Target, a SPOR domain-containing protein from Candidatus Schekmanbacteria (possibly a single domain of it): MKNSYYTVKVAIFTISKFADSQYESLKKKGYDVYIETVGGFGRKKSYTVGVGEFKSKVEAEKIAETIRTMERLKAEVIDIRF

Starting binder, a nanobody (VHH): QVQLQESGGGLVQPGGSLRLSCAASGRSSNRYPMSWFRQAPGKEREFVATAGALGTVLFYADSVQGRFTVSRDNAKNTVYLQMNSLKPEDTAVYYCAIRLSLESPGEYAYWGQGTQVTVSS

Backbone model:
Amino acid sequence: MKNSYYTVKVAIFTISKFADSQYESLKKKGYDVYIETVGGFGRKKSYTVGVGEFKSKVEAEKIAETIRTMERLKAEVIDIRF
Amino acid sequence: QVQLQESGGGLVQPGGSLRLSCAASGRSSNRYPMSWFRQAPGKEREFVATAGALGTVLFYADSVQGRFTVSRDNAKNTVYLQMNSLKPEDTAVYYCAIRLSLESPGEYAYWGQGTQVTVSS
Repeated sequence: MKNSYYTVKVAIFTISKFADSQYESLKKKGYDVYIETVGGFGRKKSYTVGVGEFKSKVEAEKIAETIRTMERLKAEVIDIRF
Repeated sequence: QVQLQESGGGLVQPGGSLRLSCAASGRSSNRYPMSWFRQAPGKEREFVATAGALGTVLFYADSVQGRFTVSRDNAKNTVYLQMNSLKPEDTAVYYCAIRLSLESPGEYAYWGQGTQVTVSS
């Protein structure tokens, strides 16, 4: 297995204010939420809203399912390799 | 845009310790997996350690496992590398780096300027 961990991608926005709004909403509900800014250096920026860090895909999928059902949001488990 | 600044390098004797810092600019809600790399003269840059975006998942290269500890202070948006039991082969410029995106394995968009660590008698 490669060196990796998992997170839950909830949304991608092109407008920072929308990502901030979703971040604050999820944070108030107790999720370990963060924003990753993607792009720059001559490319358009986007803002990915992510939740949690997990070494286990099973744990990440449990959180993703909670988000899908409780918050009615899209949630995709992705692996972060390094 | 994110700017990275390393600090804490220096000259140390074998067996000694140093603590490196990498401060990231930007708004406090932004988090990135932050990785440490090092490059010795005439060698390729090599991976040292990563702290995940929230600092709860930590990874290390085999060559530093048990000697180095990476940690993260999310309130300061700063990552630390505590280097213990230093050896001459740890001599290198140490860089911190941030991924191009969460889904871009091995691609780093932002690099610090580097801080020199020299381990010598």

The site spans the target's sheet and its surroundings. The binder's CDR1 loop lies along the target strand containing Tyr34 and Glu36 and reaches a nearby helix. CDR2 meets the target loop around Glu53, while CDR3 extends across the sheet toward the C-terminal Phe82. Residues are numbered sequentially along each chain, not by an antibody scheme.

All structures and outcomes here are computed predictions, and real binding may differ. Each variant is compared with the working design, the best so far, and its edits are kept only if it ranks better.

## Position 50

Proline is put in place of the binder's Thr50, a CDR2 residue resting against the target's Phe82. The ranking is essentially unchanged. Proline keeps that contact, which suggests that the threonine hydroxyl is dispensable.

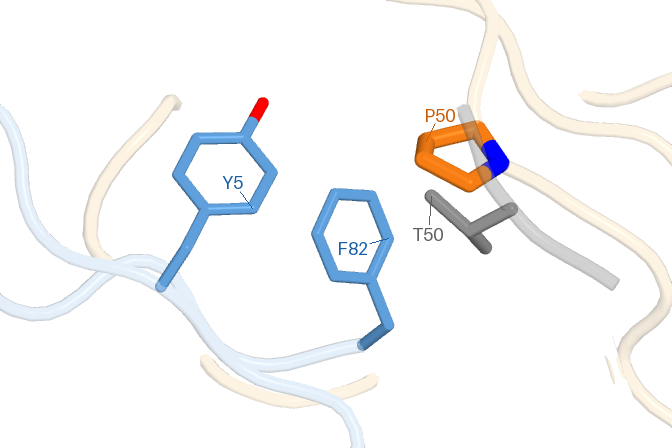
Proline in place of Thr50 near the target's Tyr5 and Phe82, with the old side chain gray, the new one orange and target residues blue. Each close-up shows one of several predicted models, with close polar atoms joined by dashes; the text counts only contacts that most of the models share.

## Position 27

Histidine stands in place of CDR1's Arg27, which hydrogen-bonds to Ser16 and forms a salt bridge with Asp20 on the target helix. This variant ranks about the same. Histidine makes no lasting contact, so these peripheral polar links probably contribute little.

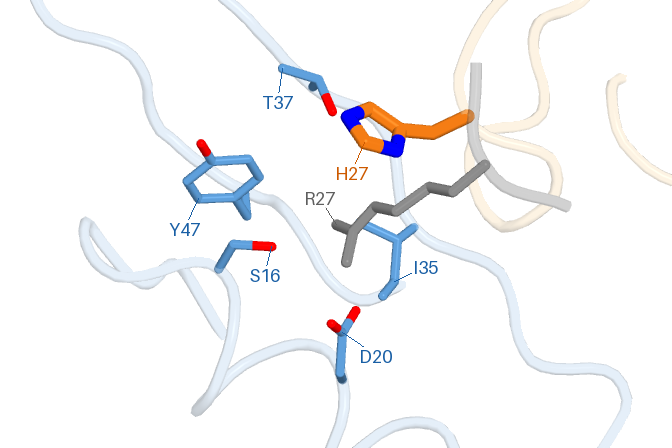
Histidine in place of Arg27, with the target's Ser16 and Asp20.

## Positions 99 and 101

CDR3 receives glutamate in place of Arg99, which bonds to the backbone of the target's Arg81, and arginine in place of Ser101, which touches the target's Val38. The pair ranks worse. No reliable pose emerges, leaving no contacts with which to assign the loss to either edit.

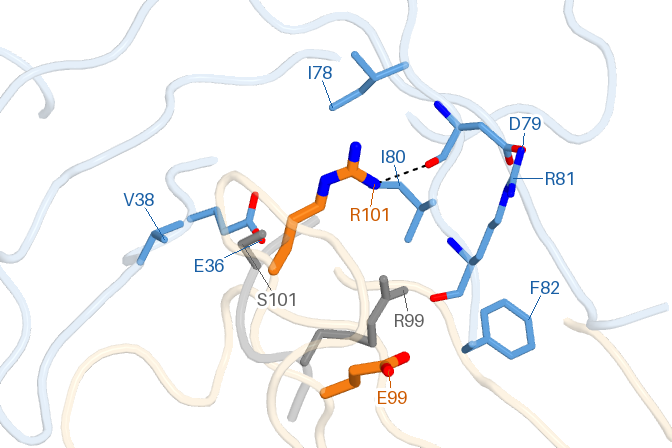
Glutamate in place of Arg99 and arginine in place of Ser101, with the target's Glu36, Val38 and Arg81.

## Position 57

Isoleucine is tried in place of CDR2's Val57, which contacts the target's Tyr5, Glu53 and Lys55. The ranking holds steady. Isoleucine retains these partners and reaches the target's Phe54, but the binder's Phe47 and Phe59 lose some packing, perhaps cancelling the gain.

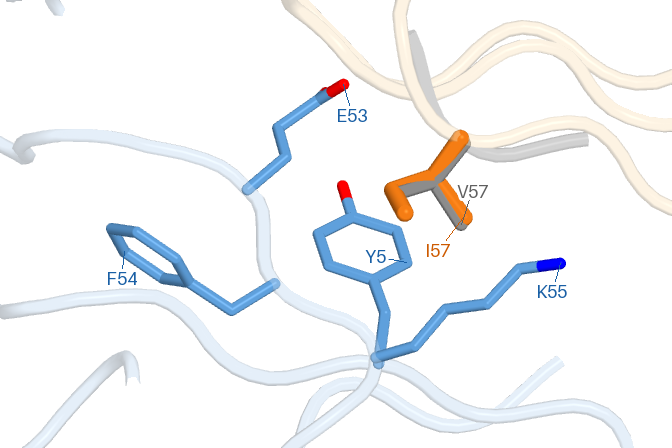
Isoleucine in place of Val57, with the target's Tyr5, Glu53, Phe54 and Lys55.

## Position 31

Alanine goes in place of CDR1's Arg31, which lies against the target's Tyr34 and pairs its backbone with that of the target's Ile35. The variant ranks level with the working design. The backbone bond survives while the packing disappears, implying that the long side chain is unnecessary.

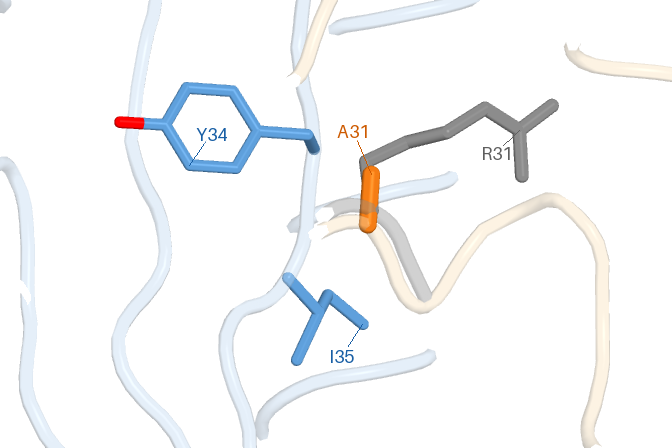
Alanine in place of Arg31, with the target's Tyr34 and Ile35.

## Positions 50, 55 and 106

This variant has methionine in place of Thr50, lysine in place of Gly55 and glutamine in place of CDR3's Gly106. The original residues respectively touch the target's Phe82, bond to its Glu53 and graze its Arg81. Together the edits make no appreciable difference. Methionine adds the target's Tyr5 and glutamine engages its Arg81 and Phe82, but CDR2 loses backbone bonds to Glu53, a possible trade-off.

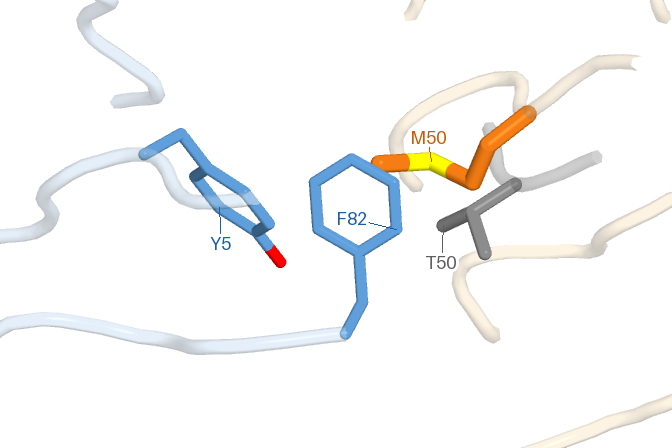
Methionine in place of Thr50, with the target's Tyr5 and Phe82.

## Positions 29, 31 and 32

CDR1 takes alanine in place of Ser29, leucine in place of Arg31 and asparagine in place of Tyr32. Ser29 and Arg31 pair with the target's Ile35 backbone and touch its Tyr23 and Tyr34 respectively, while Tyr32 skims its Glu36 and Thr37. The ranking stays much as it was. The Ile35 pairing is lost, but asparagine packs against Glu36 and bonds to the Thr37 backbone, which may compensate.

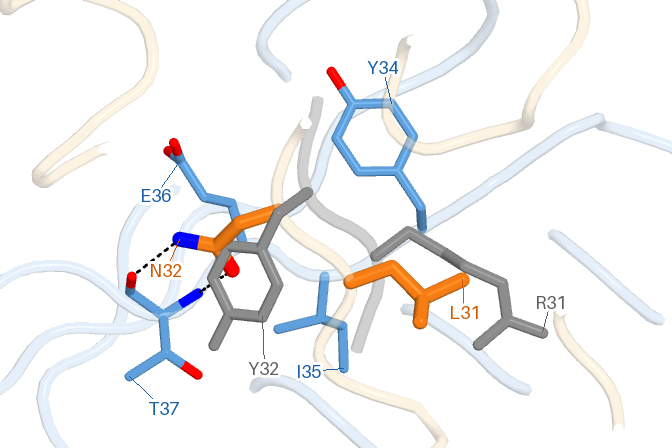
Leucine in place of Arg31 and asparagine in place of Tyr32, with the target's Tyr34 through Thr37.

## Positions 30, 57 and 102

Leucine comes in place of Asn30, which bonds to the target's Thr37, and tyrosine in place of Val57, beside the target's Tyr5 and Glu53. Arginine is added in place of CDR3's Leu102, which contacts the target's Tyr34, Glu36 and Ile80. The combination ranks neither better nor worse. Leucine meets the target's Ile35, tyrosine reaches its Ser4 and Phe82, and arginine forms a salt bridge with Glu36. The binder's Phe59 loses much of its packing, so contacts seem mainly to be exchanged.

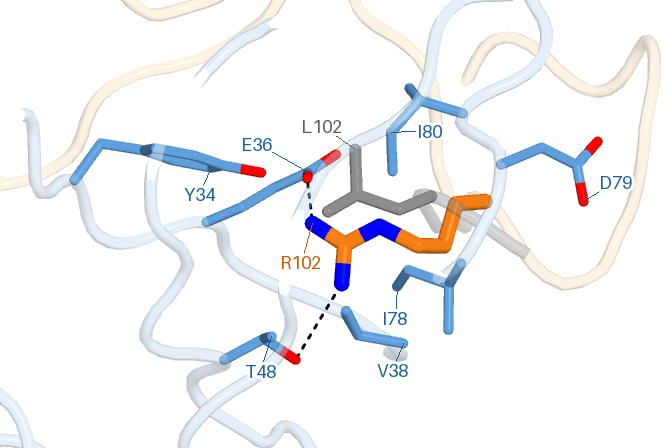
Arginine in place of Leu102, with the target's Tyr34, Glu36, Ile78 and Ile80.

## Positions 33 and 59

Glycine is used in place of CDR1's Pro33, which brushes the target's Tyr5, and tryptophan in place of CDR2's Phe59, which contacts the target's Ser4, Tyr5, Lys55 and Phe82. Again the ranking barely moves. Glycine makes almost no contact. Tryptophan keeps Lys55 and Phe82 and trades the others for a bond to the target's Asn3, apparently an even exchange.

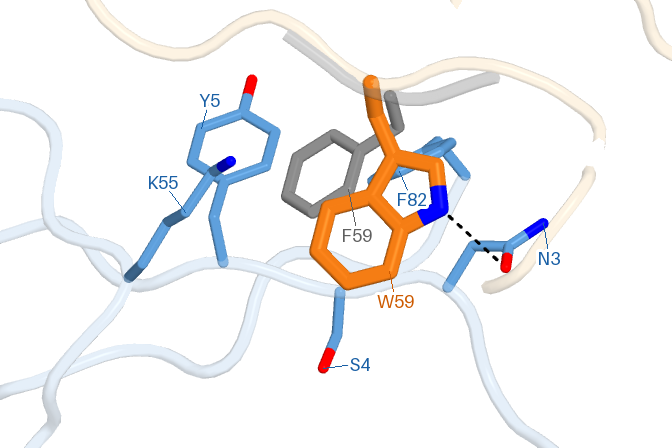
Tryptophan in place of Phe59, with the target's Asn3, Tyr5, Lys55 and Phe82.

## Positions 54 and 58

CDR2 receives phenylalanine in place of Leu54, which sits against the target's Asp32, Tyr34, Gly52 and Glu53, and threonine in place of Leu58, only marginally in contact with the target's Lys55. This variant ranks far better and becomes the working design. Both positions keep the same partners, and the binder's Asn30 gains a bond to the target's Ile35 backbone. A broad ring may cover the Tyr34 and Gly52 surface more fully, while threonine may suit a position largely outside the interface. Neither edit is tested alone, so the credit is shared.

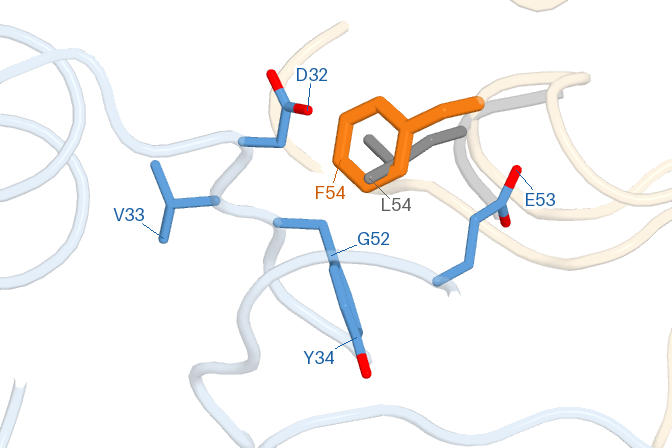
Phenylalanine in place of Leu54, with the target's Asp32, Tyr34, Gly52 and Glu53.

## Positions 30, 58 and 101

The edits are tryptophan in place of Asn30, lysine in place of Thr58 and tyrosine in place of Ser101. Asn30 bonds to the target's Ile35 and Thr37, Thr58 grazes its Lys55, and Ser101 touches its Val38. The result ranks far worse. Tyrosine finds the target's Tyr5 and Glu36 and lysine stays marginal, but tryptophan has no stable partner and the binder's Ser29 and Arg31 lose contacts. Loosening of CDR1 is a plausible cause.

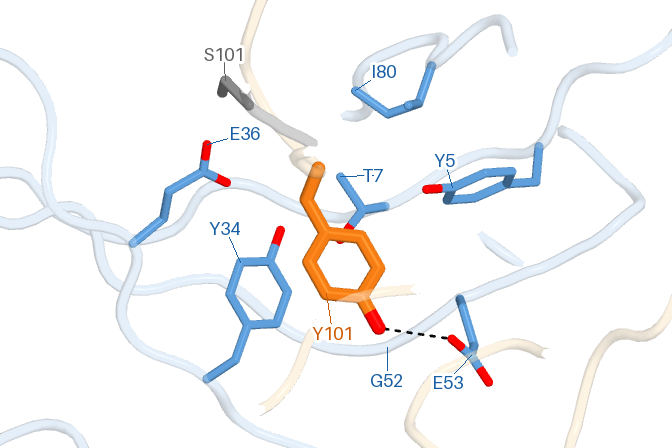
Tyrosine in place of Ser101, with the old binder laid onto the new pose and the target's Tyr5, Tyr34 and Glu36.

## Positions 59, 99 and 105

Methionine is introduced in place of Phe59, tyrosine in place of Arg99 and leucine in place of CDR3's Pro105. Phe59 covers the target's Asn3 through Tyr5 and Phe82, Arg99 engages its Arg81 and Phe82, and Pro105 brushes Arg81. The variant ranks far worse than the working design. Without a dependable pose the cause is unresolved, although both variants that replace Arg99 share this problem.

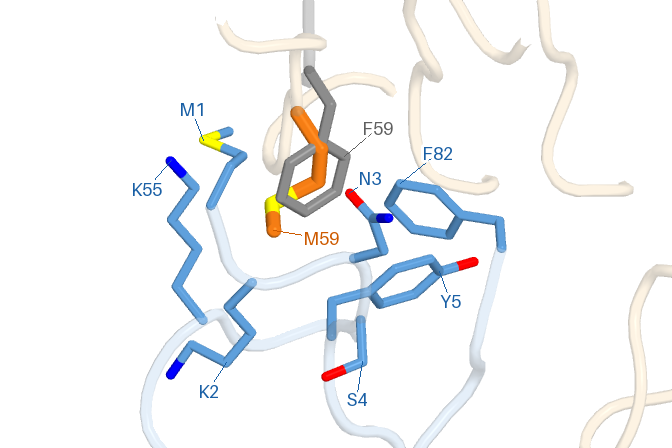
Methionine in place of Phe59, with the target's Asn3, Ser4, Tyr5 and Phe82.

## Position 102

The sole edit is phenylalanine in place of Leu102, which packs against the target's Tyr34, Glu36 and Ile80 and bonds to Glu36 through its backbone. It ranks worse. The ring additionally reaches the target's Thr48 and Ile78, but the backbone bond goes, as does some packing by the binder's Arg99 and Glu103. With its present neighbours, the loop may be unable to seat the ring and keep that bond.

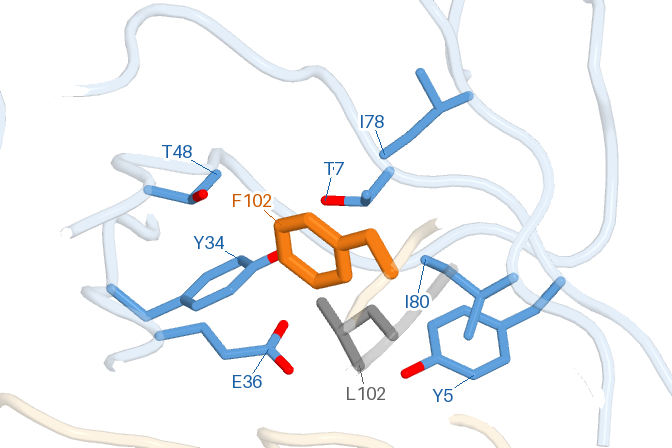
Phenylalanine in place of Leu102, with the target's Tyr34, Glu36, Thr48, Ile78 and Ile80.

## Position 31

Tyrosine is set in place of Arg31, which touches the target's Tyr34 and pairs with its Ile35 backbone. This single edit ranks far worse. Tyrosine still meets Tyr34, but the binder's residues 29 through 31 all lose their bonds to Ile35. Since alanine was tolerated, as was leucine among other edits, the likely problem is a rigid, bulky ring displacing CDR1.

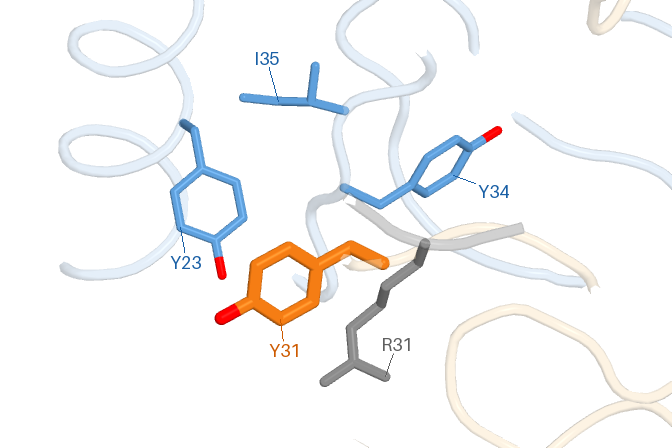
Tyrosine in place of Arg31, with the target's Tyr23, Tyr34 and Ile35.

## Positions 53, 101 and 102

Valine in place of CDR2's Ala53 is combined with isoleucine in place of Ser101 and phenylalanine in place of Leu102. Ala53 bonds through its backbone to the target's Glu53, Ser101 touches its Val38, and Leu102 lies on its Tyr34, Glu36 and Ile80. The variant ranks better, and all three edits are carried forward. Valine and isoleucine both pack against Tyr34, phenylalanine spreads to the target's Thr7, Lys9, Thr48 and Ile78, and positions 101 and 102 both make backbone bonds to Glu36. The binder's Glu103 gives up its salt bridge with Lys9. Because phenylalanine alone ranked worse, one or both companion edits appear necessary, perhaps to seat the ring.

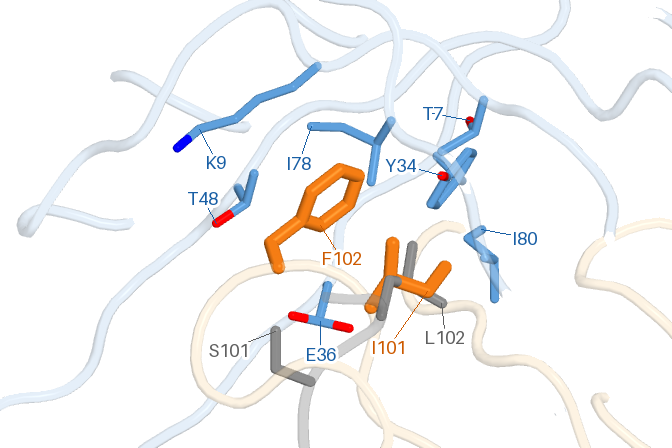
Isoleucine in place of Ser101 and phenylalanine in place of Leu102, with the old binder laid onto the new pose and the target's Lys9, Tyr34, Glu36 and Ile78.

## Positions 52, 58 and 101

This variant carries leucine in place of CDR2's Gly52, aspartate in place of Thr58 and tryptophan in place of Ile101. Gly52 skims the target's Tyr5 and Glu53, Thr58 has no stable contact, and Ile101 engages the target's Tyr34, Glu36 and Ile80. It ranks far worse. Leucine packs against Tyr5 and Glu53 and aspartate stays clear, but tryptophan only grazes Glu36 and CDR1 loses bonds to the target strand. Added bulk at either site could be responsible.

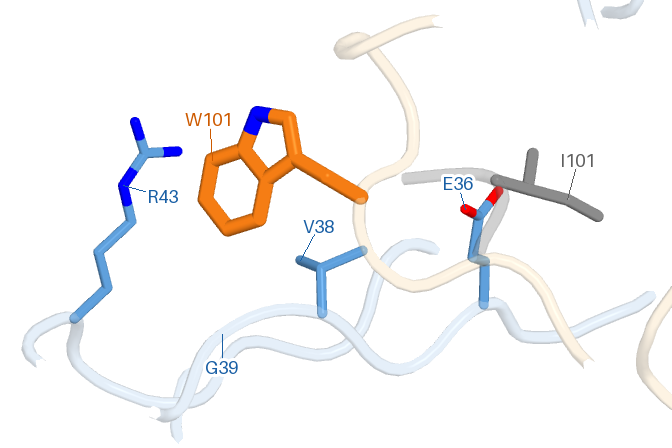
Tryptophan in place of Ile101, with the old binder laid onto the new pose and the target's Glu36 and Val38.

## Position 33

Isoleucine is tested in place of Pro33, which makes only glancing contact with the target's Tyr5. The edit ranks better and joins the working design. Isoleucine packs against the target's Tyr5 and Phe82, and the binder's Val53 gains a backbone bond to Tyr5. The branched hydrophobic side chain probably fills space beside these rings that neither proline nor glycine reaches.

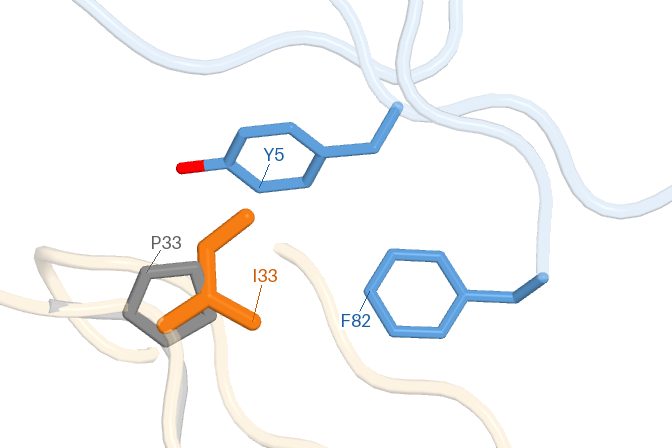
Isoleucine in place of Pro33, with the target's Tyr5 and Phe82.

## Positions 53, 57 and 102

Proline is put in place of both Val53 and Phe102, and leucine in place of Val57. Val53 engages the target's Tyr5, Tyr34 and Glu53, Val57 its Tyr5 and Glu53 through Lys55, and Phe102 a broad stretch of sheet around Glu36. The combination ranks far worse. The pose shifts, both prolines forfeit backbone bonds, leucine loses Tyr5, and position 102 touches only the target's Val38. Proline's missing amide hydrogen and the removal of the ring are likely contributors.

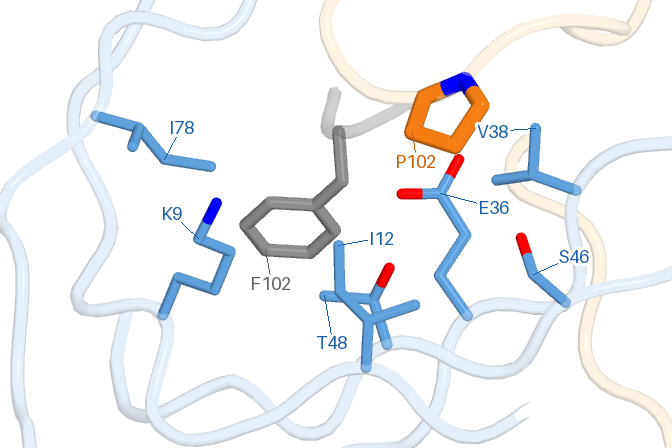
Proline in place of Phe102, with the target's Lys9, Glu36, Val38, Thr48 and Ile78.

## What the target favors

The best design overall, which ranks far better than the starting nanobody, has the sequence: QVQLQESGGGLVQPGGSLRLSCAASGRSSNRYIMSWFRQAPGKEREFVATAGVFGTVTFYADSVQGRFTVSRDNAKNTVYLQMNSLKPEDTAVYYCAIRLIFESPGEYAYWGQGTQVTVSS

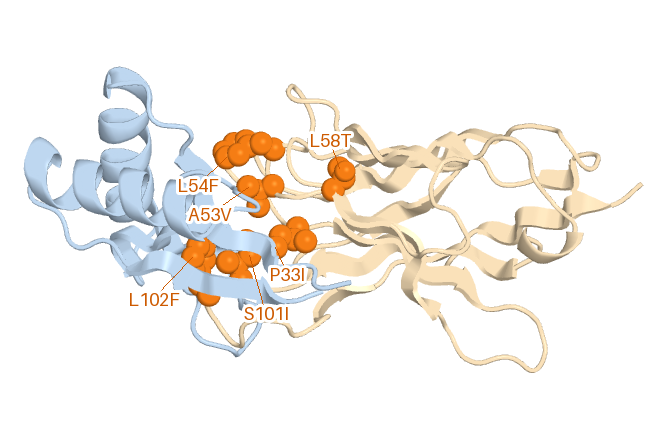
The final complex, with the target pale blue, the binder pale orange and the side chains that differ from the start as orange spheres.

This design carries Ile33, Val53, Phe54, Thr58, Ile101 and Phe102, and its interface is confidently predicted. The predictions favor hydrophobic packing supported by backbone hydrogen bonds. The clearest single gain comes from a branched aliphatic residue at binder position 33, against the target's Tyr5 and Phe82. Around the target's Tyr34, they favor an aromatic residue at binder position 54, tested only with Thr58, and branched side chains at 53 and 101. A ring at 102 is favored only in the company of that branched pair.

Backbone bonds run from CDR1 to the target's Ile35, from CDR2 to its Glu53 and from CDR3 to its Glu36, and are generally worth preserving. Keeping the binder's Arg99 also looks prudent, whereas the salt bridges to the target's Asp20 and Lys9 appear expendable. The predictions disfavor tyrosine at binder position 31. Less certainly, because these edits came in groups, they also disfavor large aromatics at 30 and 101, added bulk at 52, and proline at 53 or 102.